# Fitting a nanobody to a helix and strand of acylphosphatase

This site on acylphosphatase poses a problem of mixed chemistry. A helix displays greasy side chains between acidic and basic ones, and a neighbouring strand offers valines and backbone groups that can accept or donate hydrogen bonds. A binder has to cover the nonpolar surface without leaving nearby charges stranded.

Target sequence: MDRAVRIIIHGRVQGVGFRYHARLKGRELKLRGYVRNLPDGSVEVVVRGPQIRIDAFLVFCRRGSPVARVERVEVRELRPGEADGLQGFEIRH

Starting nanobody: QVQLQESGGGLVQPGGSLRLSCAASGSISSILFVGWYRQPPGKQREWVATIFRSGSIFYADSVKGRFAISRDNAKNTVYLQMNDLKPEDTAVYYCNAIRGGSESWGQGTQVTVSS

The predicted pose of the binder on its target:
């Protein structure tokens, strides 16, 4: 059974390649979802897939991309209907 | 919100062992994950290991095979067993945890590996 989470990443995370690396990681892990910048300077990820692959993705999120500085991560588990319509793993604007 | 307190740091010779503890307020069974990080002198904080509520465990390459993370739900504590310690393991070690969508950090415990 697939799980889904919404992740908000705070820190120096925009303009530092975070979304590019998040897409690479999400696709490597065969997860569905998206990553996008939020107006407050944070990054949002919604991701759906098997729990172990989501866990591996969360390790990436807390570590960040090579030049990013992740200061705080918020995670909310989503109900099944909240992550409908996800195909592939894409950057959204 | 969860409050975290690290303990178990100290001075140890190369090749020695230490066990760090990260004690959490309240039940750790509701905590999504607990991670260990370390900050070496004059360097940025780096990830060490993470244990998830699901039971998944992940390690940084630099500590794989030497460090072991575990948890004791009855004591609301996560442990980091550090074996075969090296001078480059010298750092302030921090734990962090997420409960209810909020992330918390401990204040840190010093580990010094020196002859």
């Amino acid at each position: 059974m697939d799980r889904a989470v919404r992740i908000i990443i705070h820190g120096r995370v925009q303009g530092v390649g975070f979304r590019y690396h998040a897409r690479l990681k999400g696709r490597e892990l065969k997860l569905r979802g998206y990553v996008r910048n939020l107006p407050d300077g944070s990054v949002e990820v919604v991701v759906r897939g098997p729990q172990i692959r989501i866990d591996a993705f969360l390790v990436f999120c807390r570590r960040g991309s090579p030049v990013a500085r992740v200061e705080r991560v918020e995670v909310r588990e989503l109900r099944p209907g909240e992550a409908d319509g996800l195909q592939g793993f894409e950057i959204r604007h | 919100q969860v409050q975290l307190q690290e303990s178990g740091g100290g001075l140890v010779q190369p090749g020695g062992s230490l066990r760090l503890s990260c004690a959490a307020s309240g039940s750790i069974s509701s905590i999504l994950f607990v991670g260990w990080y370390r900050q070496p002198p004059g360097k940025q904080r780096e990830w060490v290991a993470t244990i998830f509520r699901s039971g998944s465990i992940f390690y940084a390459d630099s500590v794989k095979g030497r460090f072991a993370i575990s948890r004791d739900n009855a004591k609301n504590t996560v442990y980091l067993q550090m074996n075969d310690l090296k001078p480059e393991d010298t750092a302030v070690y921090y734990c962090n945890a997420i409960r209810g969508g909020s992330e918390s950090w401990g204040q840190g415990t010093q580990v010094t590996v020196s002859s």

Residues are numbered sequentially along each chain, without an antibody numbering scheme. Every structure and effect described here is a model's prediction, untested by experiment.

At the start, the binder's Phe52 and Phe58 in CDR2 and Trp47 in the framework lie against the target's helix, while Ser54 and Ser56 hydrogen-bond to target Asp55. The binder's CDR3 reaches the strand around target Val73. Each round is compared with the reference, meaning the best design so far, which is initially the starting nanobody.

## The helix face and the strand beside it

Q: In round 1, does changing the binder's serine 54 to aspartate and glutamate 103 to aspartate improve affinity?

A: No, predicted affinity drops sharply, and the model cannot place the binder reliably. In the reference, binder Ser54 hydrogen-bonds to target Asp55, and binder Glu103 forms a salt bridge with target Arg62 and a hydrogen bond to the Val73 backbone. Asp54 might repel the target's acid, and Asp103 might fall short, but the two effects cannot be separated.

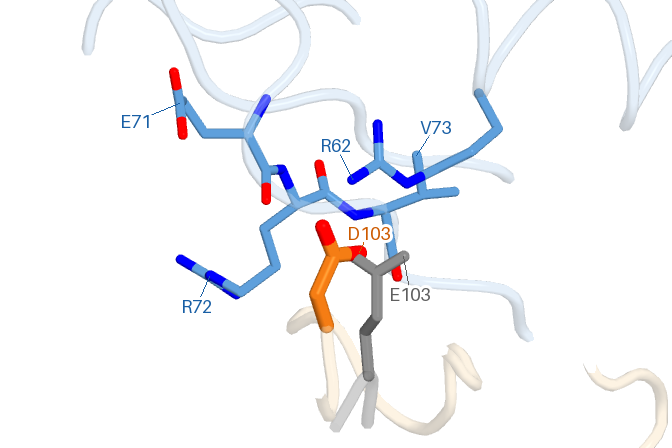
Glutamate 103 to aspartate, overlaid on the reference pose near target Arg62, Glu71, Arg72 and Val73, with the old side chain gray, the new one orange and the target blue. In every panel, a dashed line is a polar contact in that particular model; some don't hold up in repeat predictions, and the text doesn't count them.

Q: In round 2, does the glutamate 103 to tryptophan variant bind more tightly than the reference?

A: No, predicted binding is far weaker. Binder Glu103 rests against target Arg62 and Arg72, whereas the variant has no dependable pose. A bulky, neutral indole cannot form the salt bridge, which probably matters in so basic a spot.

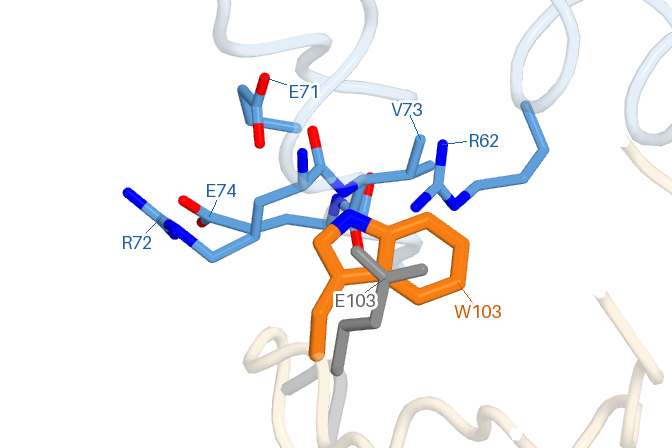
Glutamate 103 to tryptophan, overlaid near target Arg62 and Glu71 through Glu74.

Q: In round 3, does changing phenylalanine 52 to tyrosine and asparagine 96 to tyrosine undermine what the reference does well?

A: Yes, it severely undermines predicted binding, leaving the placement uncertain. Binder Phe52 sits against target Asp55, Leu58 and Val59, while binder Asn96 only grazes Arg62. Both mutations add bulk, and either could crowd the helix.

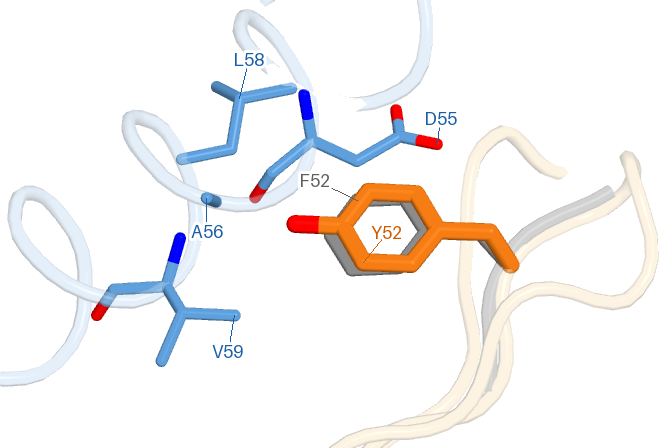
Phenylalanine 52 to tyrosine, overlaid near target Asp55, Ala56, Leu58 and Val59.

Q: In round 4, what does changing serine 56 to phenylalanine and isoleucine 98 to phenylalanine do to the interaction?

A: It greatly loosens the modelled interaction, and no convincing complex emerges. Binder Ser56 hydrogen-bonds to target Asp55, which a phenyl ring cannot do. Binder Ile98 leans on target Val73, where a ring may not fit. Either could be responsible.

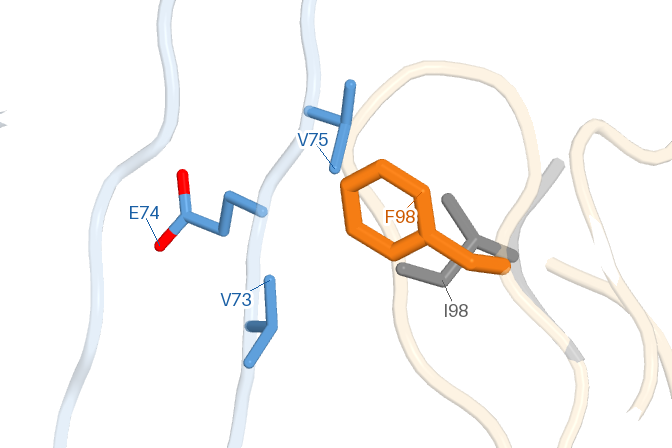
Isoleucine 98 to phenylalanine, overlaid near target Val73, Glu74 and Val75.

Q: In round 5, how does serine 56 to phenylalanine with glycine 101 to serine rate as a modification?

A: Most likely very harmful, as predicted binding falls steeply and the pose is unresolved. The hydroxyl that meets target Asp55 is again removed, and binder Gly101, which skims target Val73 through Val75, gains a side chain. Phe56 is the common suspect in rounds 4 and 5, though neither isolates it.

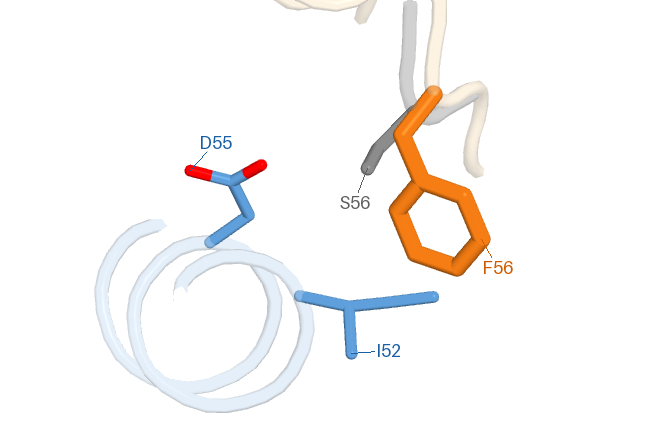
Serine 56 to phenylalanine, overlaid near target Ile52 and Asp55.

Q: In round 6, does changing phenylalanine 52 to threonine and serine 56 to threonine improve affinity?

A: No, computed affinity drops steeply, with no trustworthy pose. Threonine at binder position 52 would cover much less of target Leu58 and Val59. At position 56 it keeps a hydroxyl for target Asp55 but adds a branch. The loss could come from either.

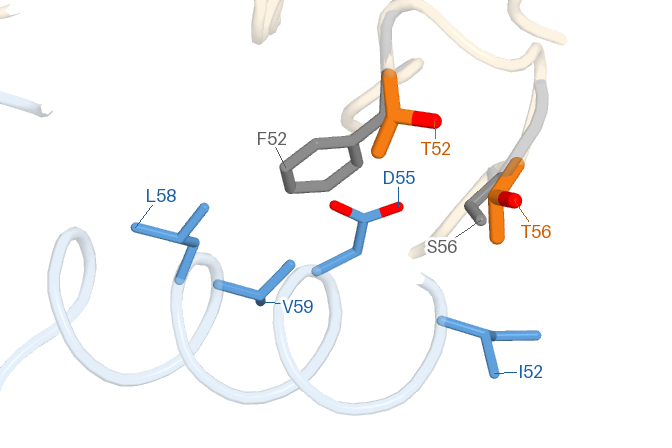
Phenylalanine 52 and serine 56, each to threonine, overlaid near target Ile52, Asp55, Leu58 and Val59.

Q: In round 7, does the phenylalanine 58 to aspartate variant bind more tightly?

A: No, it is expected to bind far more weakly, and its position is unsettled. Binder Phe58 covers target Asp55, Ala56 and Val59. Aspartate presumably gives up that nonpolar cover while bringing one acid close to another.

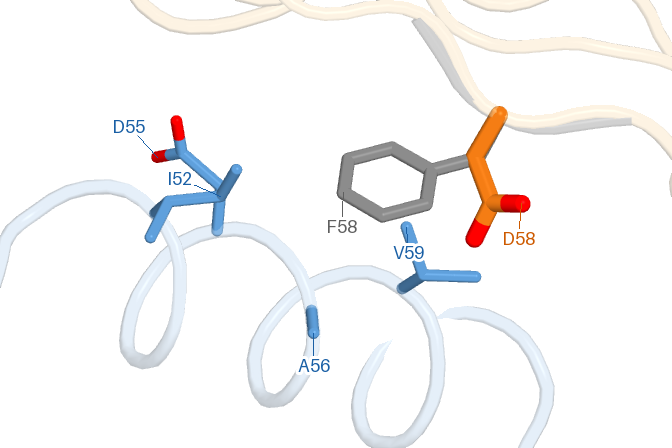
Phenylalanine 58 to aspartate, overlaid near target Ile52, Asp55, Ala56 and Val59.

## CDR2 and its surroundings

Q: In round 8, does changing arginine 53 to aspartate and isoleucine 98 to valine undermine the reference?

A: No, it builds on it, with better predicted binding. Binder position 53 loses its salt bridge to target Glu77 and finds no steady partner, and Val98 only brushes target Val73. Elsewhere, binder Phe33, Thr50 and Ser54 gain packing against target Arg62, Val59 and Gln51, respectively. The binder may be settling more closely onto the helix, though neither mutation can be credited alone. Both enter the reference.

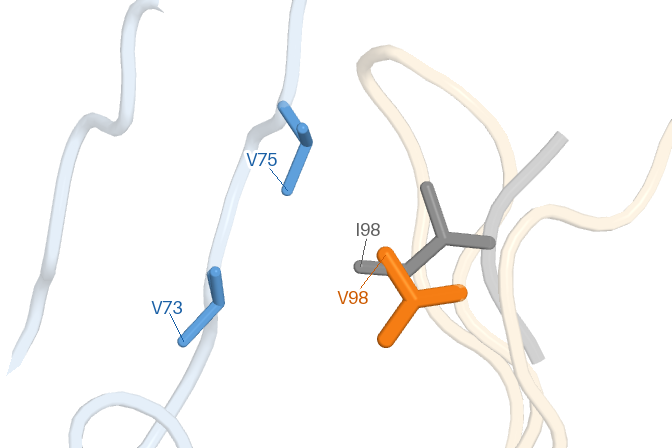
Isoleucine 98 to valine, near target Val73 and Val75.

Q: In round 9, what does phenylalanine 52 to tyrosine alone do to the interaction?

A: It loosens the predicted interaction drastically. Binder Phe52 fits against target Asp55, Leu58 and Val59, but with tyrosine the model finds no reliable arrangement. The only difference is a hydroxyl, which suggests that this spot lacks the room or the polar partner for one.

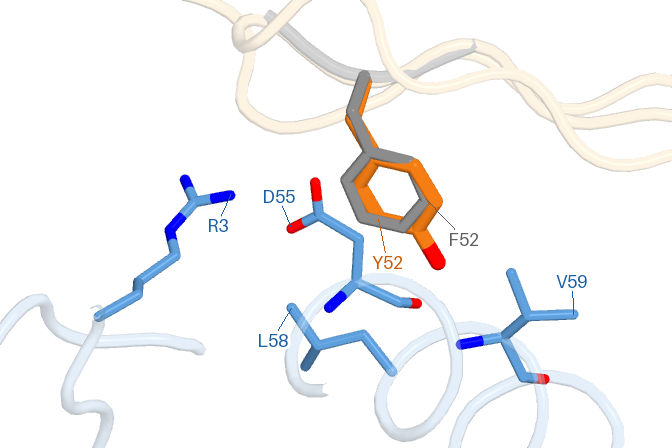
Phenylalanine 52 to tyrosine, overlaid near target Arg3, Asp55, Leu58 and Val59.

Q: In round 10, how would you rate aspartate 53 to glutamine with serine 54 to threonine?

A: Most likely very harmful to predicted binding, and the pose becomes doubtful. Binder Asp53 has no steady contact to lose, while Ser54 touches target Gln51 and hydrogen-bonds to Asp55. Threonine could keep that bond in principle, so the contacts do not explain so large a fall.

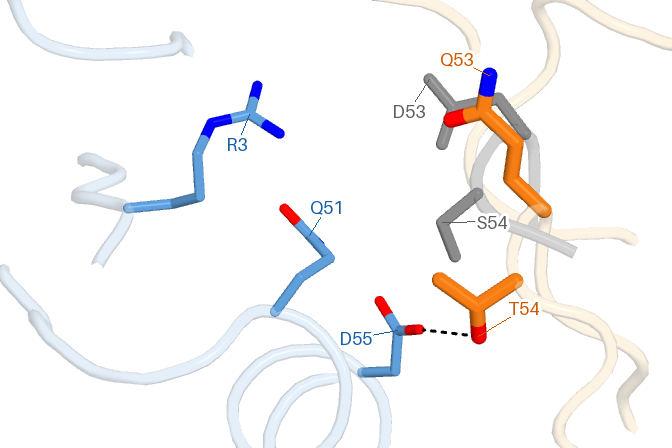
Serine 54 to threonine and aspartate 53 to glutamine, near target Arg3, Gln51 and Asp55.

Q: In round 11, does phenylalanine 58 to leucine improve affinity?

A: No, predicted affinity plunges, and the binder cannot be placed with confidence. Binder Phe58 now spans target Ile52, Asp55, Ala56 and Val59. Leucine is hydrophobic too, so this stretch of helix seems to need the breadth of a flat ring.

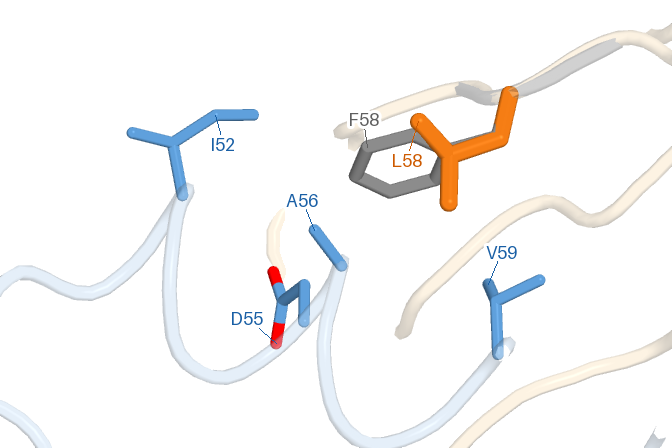
Phenylalanine 58 to leucine, overlaid near target Ile52, Asp55, Ala56 and Val59.

Q: In round 12, does the phenylalanine 52 to histidine variant bind more tightly?

A: No, modelled binding is much weaker, without a credible pose. Histidine keeps a ring at binder position 52, but a smaller and more polar one, probably a poor match for target Leu58 and Val59.

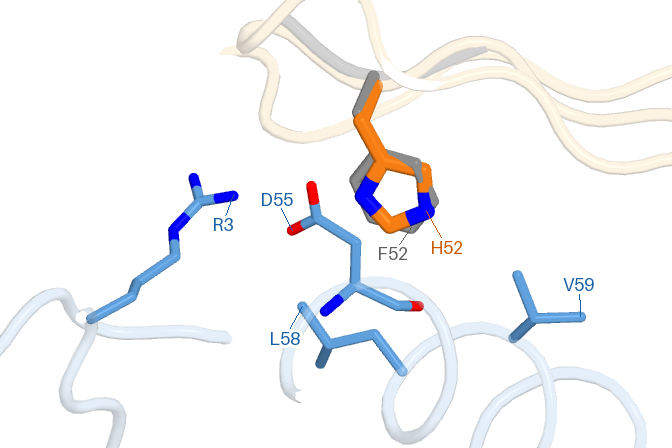
Phenylalanine 52 to histidine, overlaid near target Arg3, Asp55, Leu58 and Val59.

## CDR3 and the charged borders

Q: In round 13, does serine 102 to arginine undermine the reference?

A: No, it adds to predicted binding, and Arg102 is carried forward. Neither side chain contacts the target steadily, so the effect is probably indirect, through the loop's shape. Binder Val98 gains packing on target Val75, and the backbone hydrogen bond to Val75 passes from binder Gly100 to Gly101. Meanwhile, binder Phe33 leaves target Arg62, and binder Glu103 leaves Arg72.

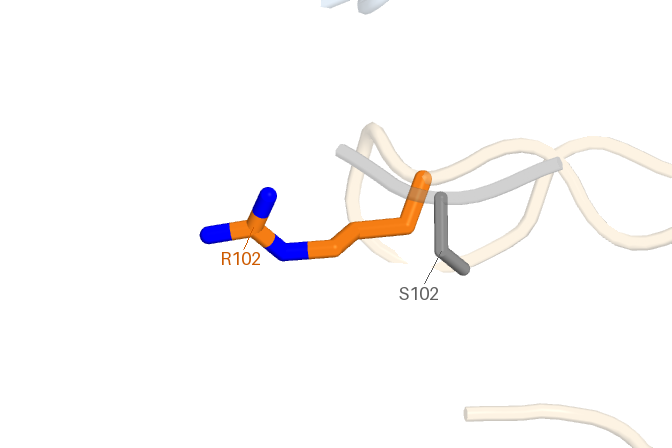
Serine 102 to arginine, with no target residue near enough to draw.

Q: In round 14, what does glutamate 103 to aspartate alone do to the interaction?

A: It loosens the computed interaction a great deal. Binder Asp103 keeps the salt bridge to target Arg62 but loses the packing on Arg62 and Val73 and the hydrogen bond to the Val73 backbone. In this loop, the shorter acid apparently cannot reach both helix and strand.

Binder Phe33 regains target Arg62, but Val98 leaves Val75. Binder Asp53, which in the current reference pairs with target Arg3 and lies near the like-charged Glu77, moves away from both.

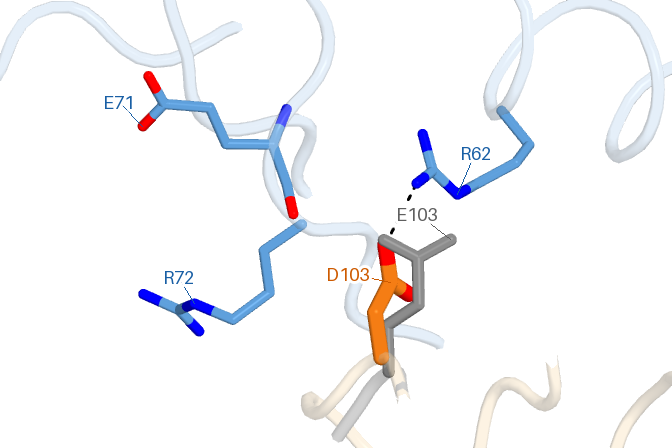
Glutamate 103 to aspartate, with the earlier binder overlaid on the new pose near target Arg62, Glu71 and Arg72.

Q: In round 15, how does serine 56 to glycine rate?

A: Most likely harmful, since predicted binding declines. Binder Ser56 touches and hydrogen-bonds to target Asp55, whereas glycine makes no lasting contact. This single mutation suggests that the small hydroxyl side chain makes a real contribution.

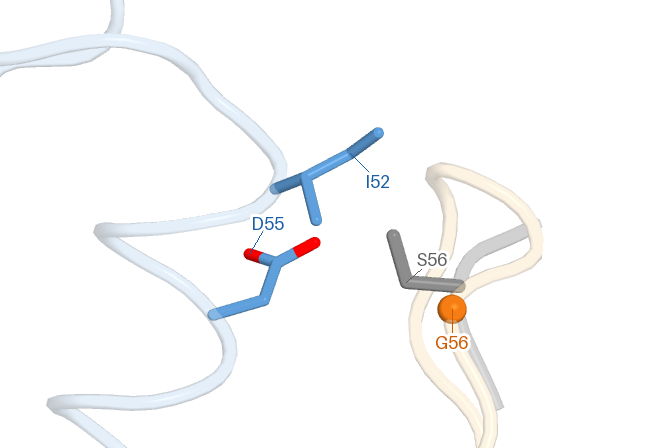
Serine 56 to glycine, near target Ile52 and Asp55.

Q: In round 16, does changing arginine 99 to glycine and glutamate 103 to aspartate improve affinity?

A: Yes, predicted affinity improves, and both mutations join the reference. Binder position 99 has no steady target contact before or after. Yet Asp103 now holds both the salt bridge to target Arg62 and the hydrogen bond to the Val73 backbone, and rests against Arg62 and Arg72. Binder Phe33 returns to Arg62 and Asn96 hydrogen-bonds to it, while Val98 and Gly101 let go of target Val75.

Gly99 is the only difference from round 14, so its flexibility may let the loop bring the shorter acid into place. Its effect without Asp103 is unknown.

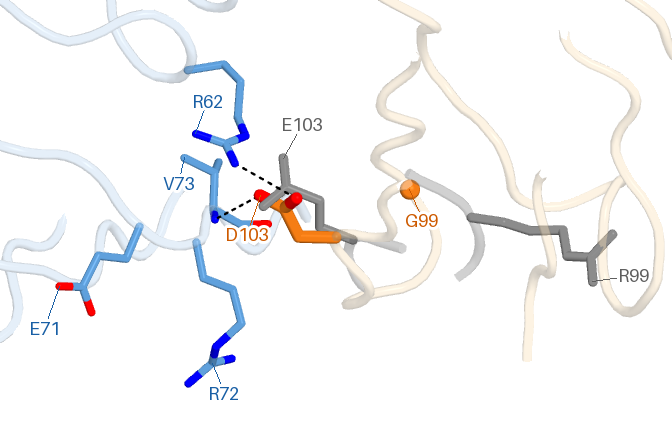
Glutamate 103 to aspartate and arginine 99 to glycine, near target Arg62, Glu71, Arg72 and Val73.

## Along the helix, from Arg62 to Gln51

Q: In round 17, does the variant with phenylalanine 52 to leucine and asparagine 96 to tyrosine bind more tightly?

A: No, predicted binding is far weaker, and the pose is indeterminate. Leucine removes the binder's ring from target Asp55, Leu58 and Val59, and tyrosine replaces the amide that hydrogen-bonds to target Arg62. Either loss might suffice.

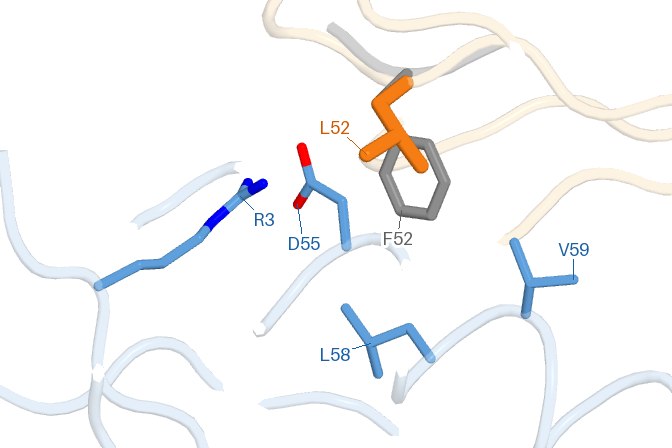
Phenylalanine 52 to leucine, overlaid near target Arg3, Asp55, Leu58 and Val59.

Q: In round 18, does serine 54 to lysine undermine the reference?

A: No, it strengthens predicted binding, and the mutation is kept. Binder Lys54 still lies against target Gln51 but gives up serine's hydrogen bond to Asp55. A positive charge near that acid may help, although no salt bridge appears and the contacts alone do not explain the gain.

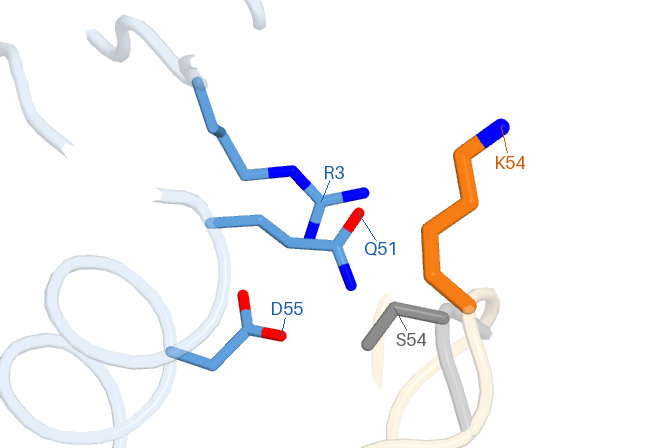
Serine 54 to lysine, near target Arg3, Gln51 and Asp55.

## What the site asks of a binder

The best design overall comes from round 18 and carries Asp53, Lys54, Val98, Gly99, Arg102 and Asp103. It is predicted to bind far better than the starting nanobody, with a confidently modelled interface.

Final nanobody: QVQLQESGGGLVQPGGSLRLSCAASGSISSILFVGWYRQPPGKQREWVATIFDKGSIFYADSVKGRFAISRDNAKNTVYLQMNDLKPEDTAVYYCNAVGGGRDSWGQGTQVTVSS

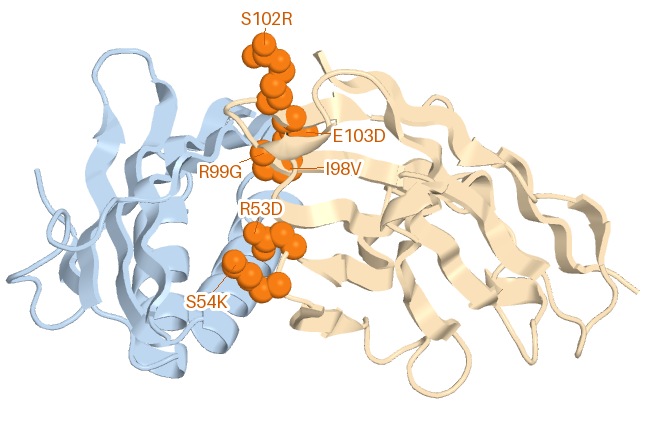
The whole final complex, with the target pale blue, the binder pale orange and side chains that differ from the start as orange spheres.

The predictions favor phenylalanine at binder positions 52 and 58, covering the target helix around Leu58 and Val59, with binder Phe33, Trp47 and Thr50 alongside. Near target Asp55, they favor serine at binder position 56 for its hydrogen bond and lysine at 54. Aspartate at binder position 53 ends up paired with target Arg3, though it is never tried alone.

At binder position 103, they favor an acid that reaches both target Arg62 and the Val73 backbone, with binder Asn96 and Trp105 also meeting Arg62. Glutamate can do this, while aspartate succeeds only alongside Gly99. Binder positions 99 and 102 thus appear to matter without steadily touching the target.

The predictions argue against replacing either of the two CDR2 phenylalanines, even conservatively, and against removing the hydroxyl at 56. They also disfavor putting a bulky neutral residue at 103 or shortening that acid on its own.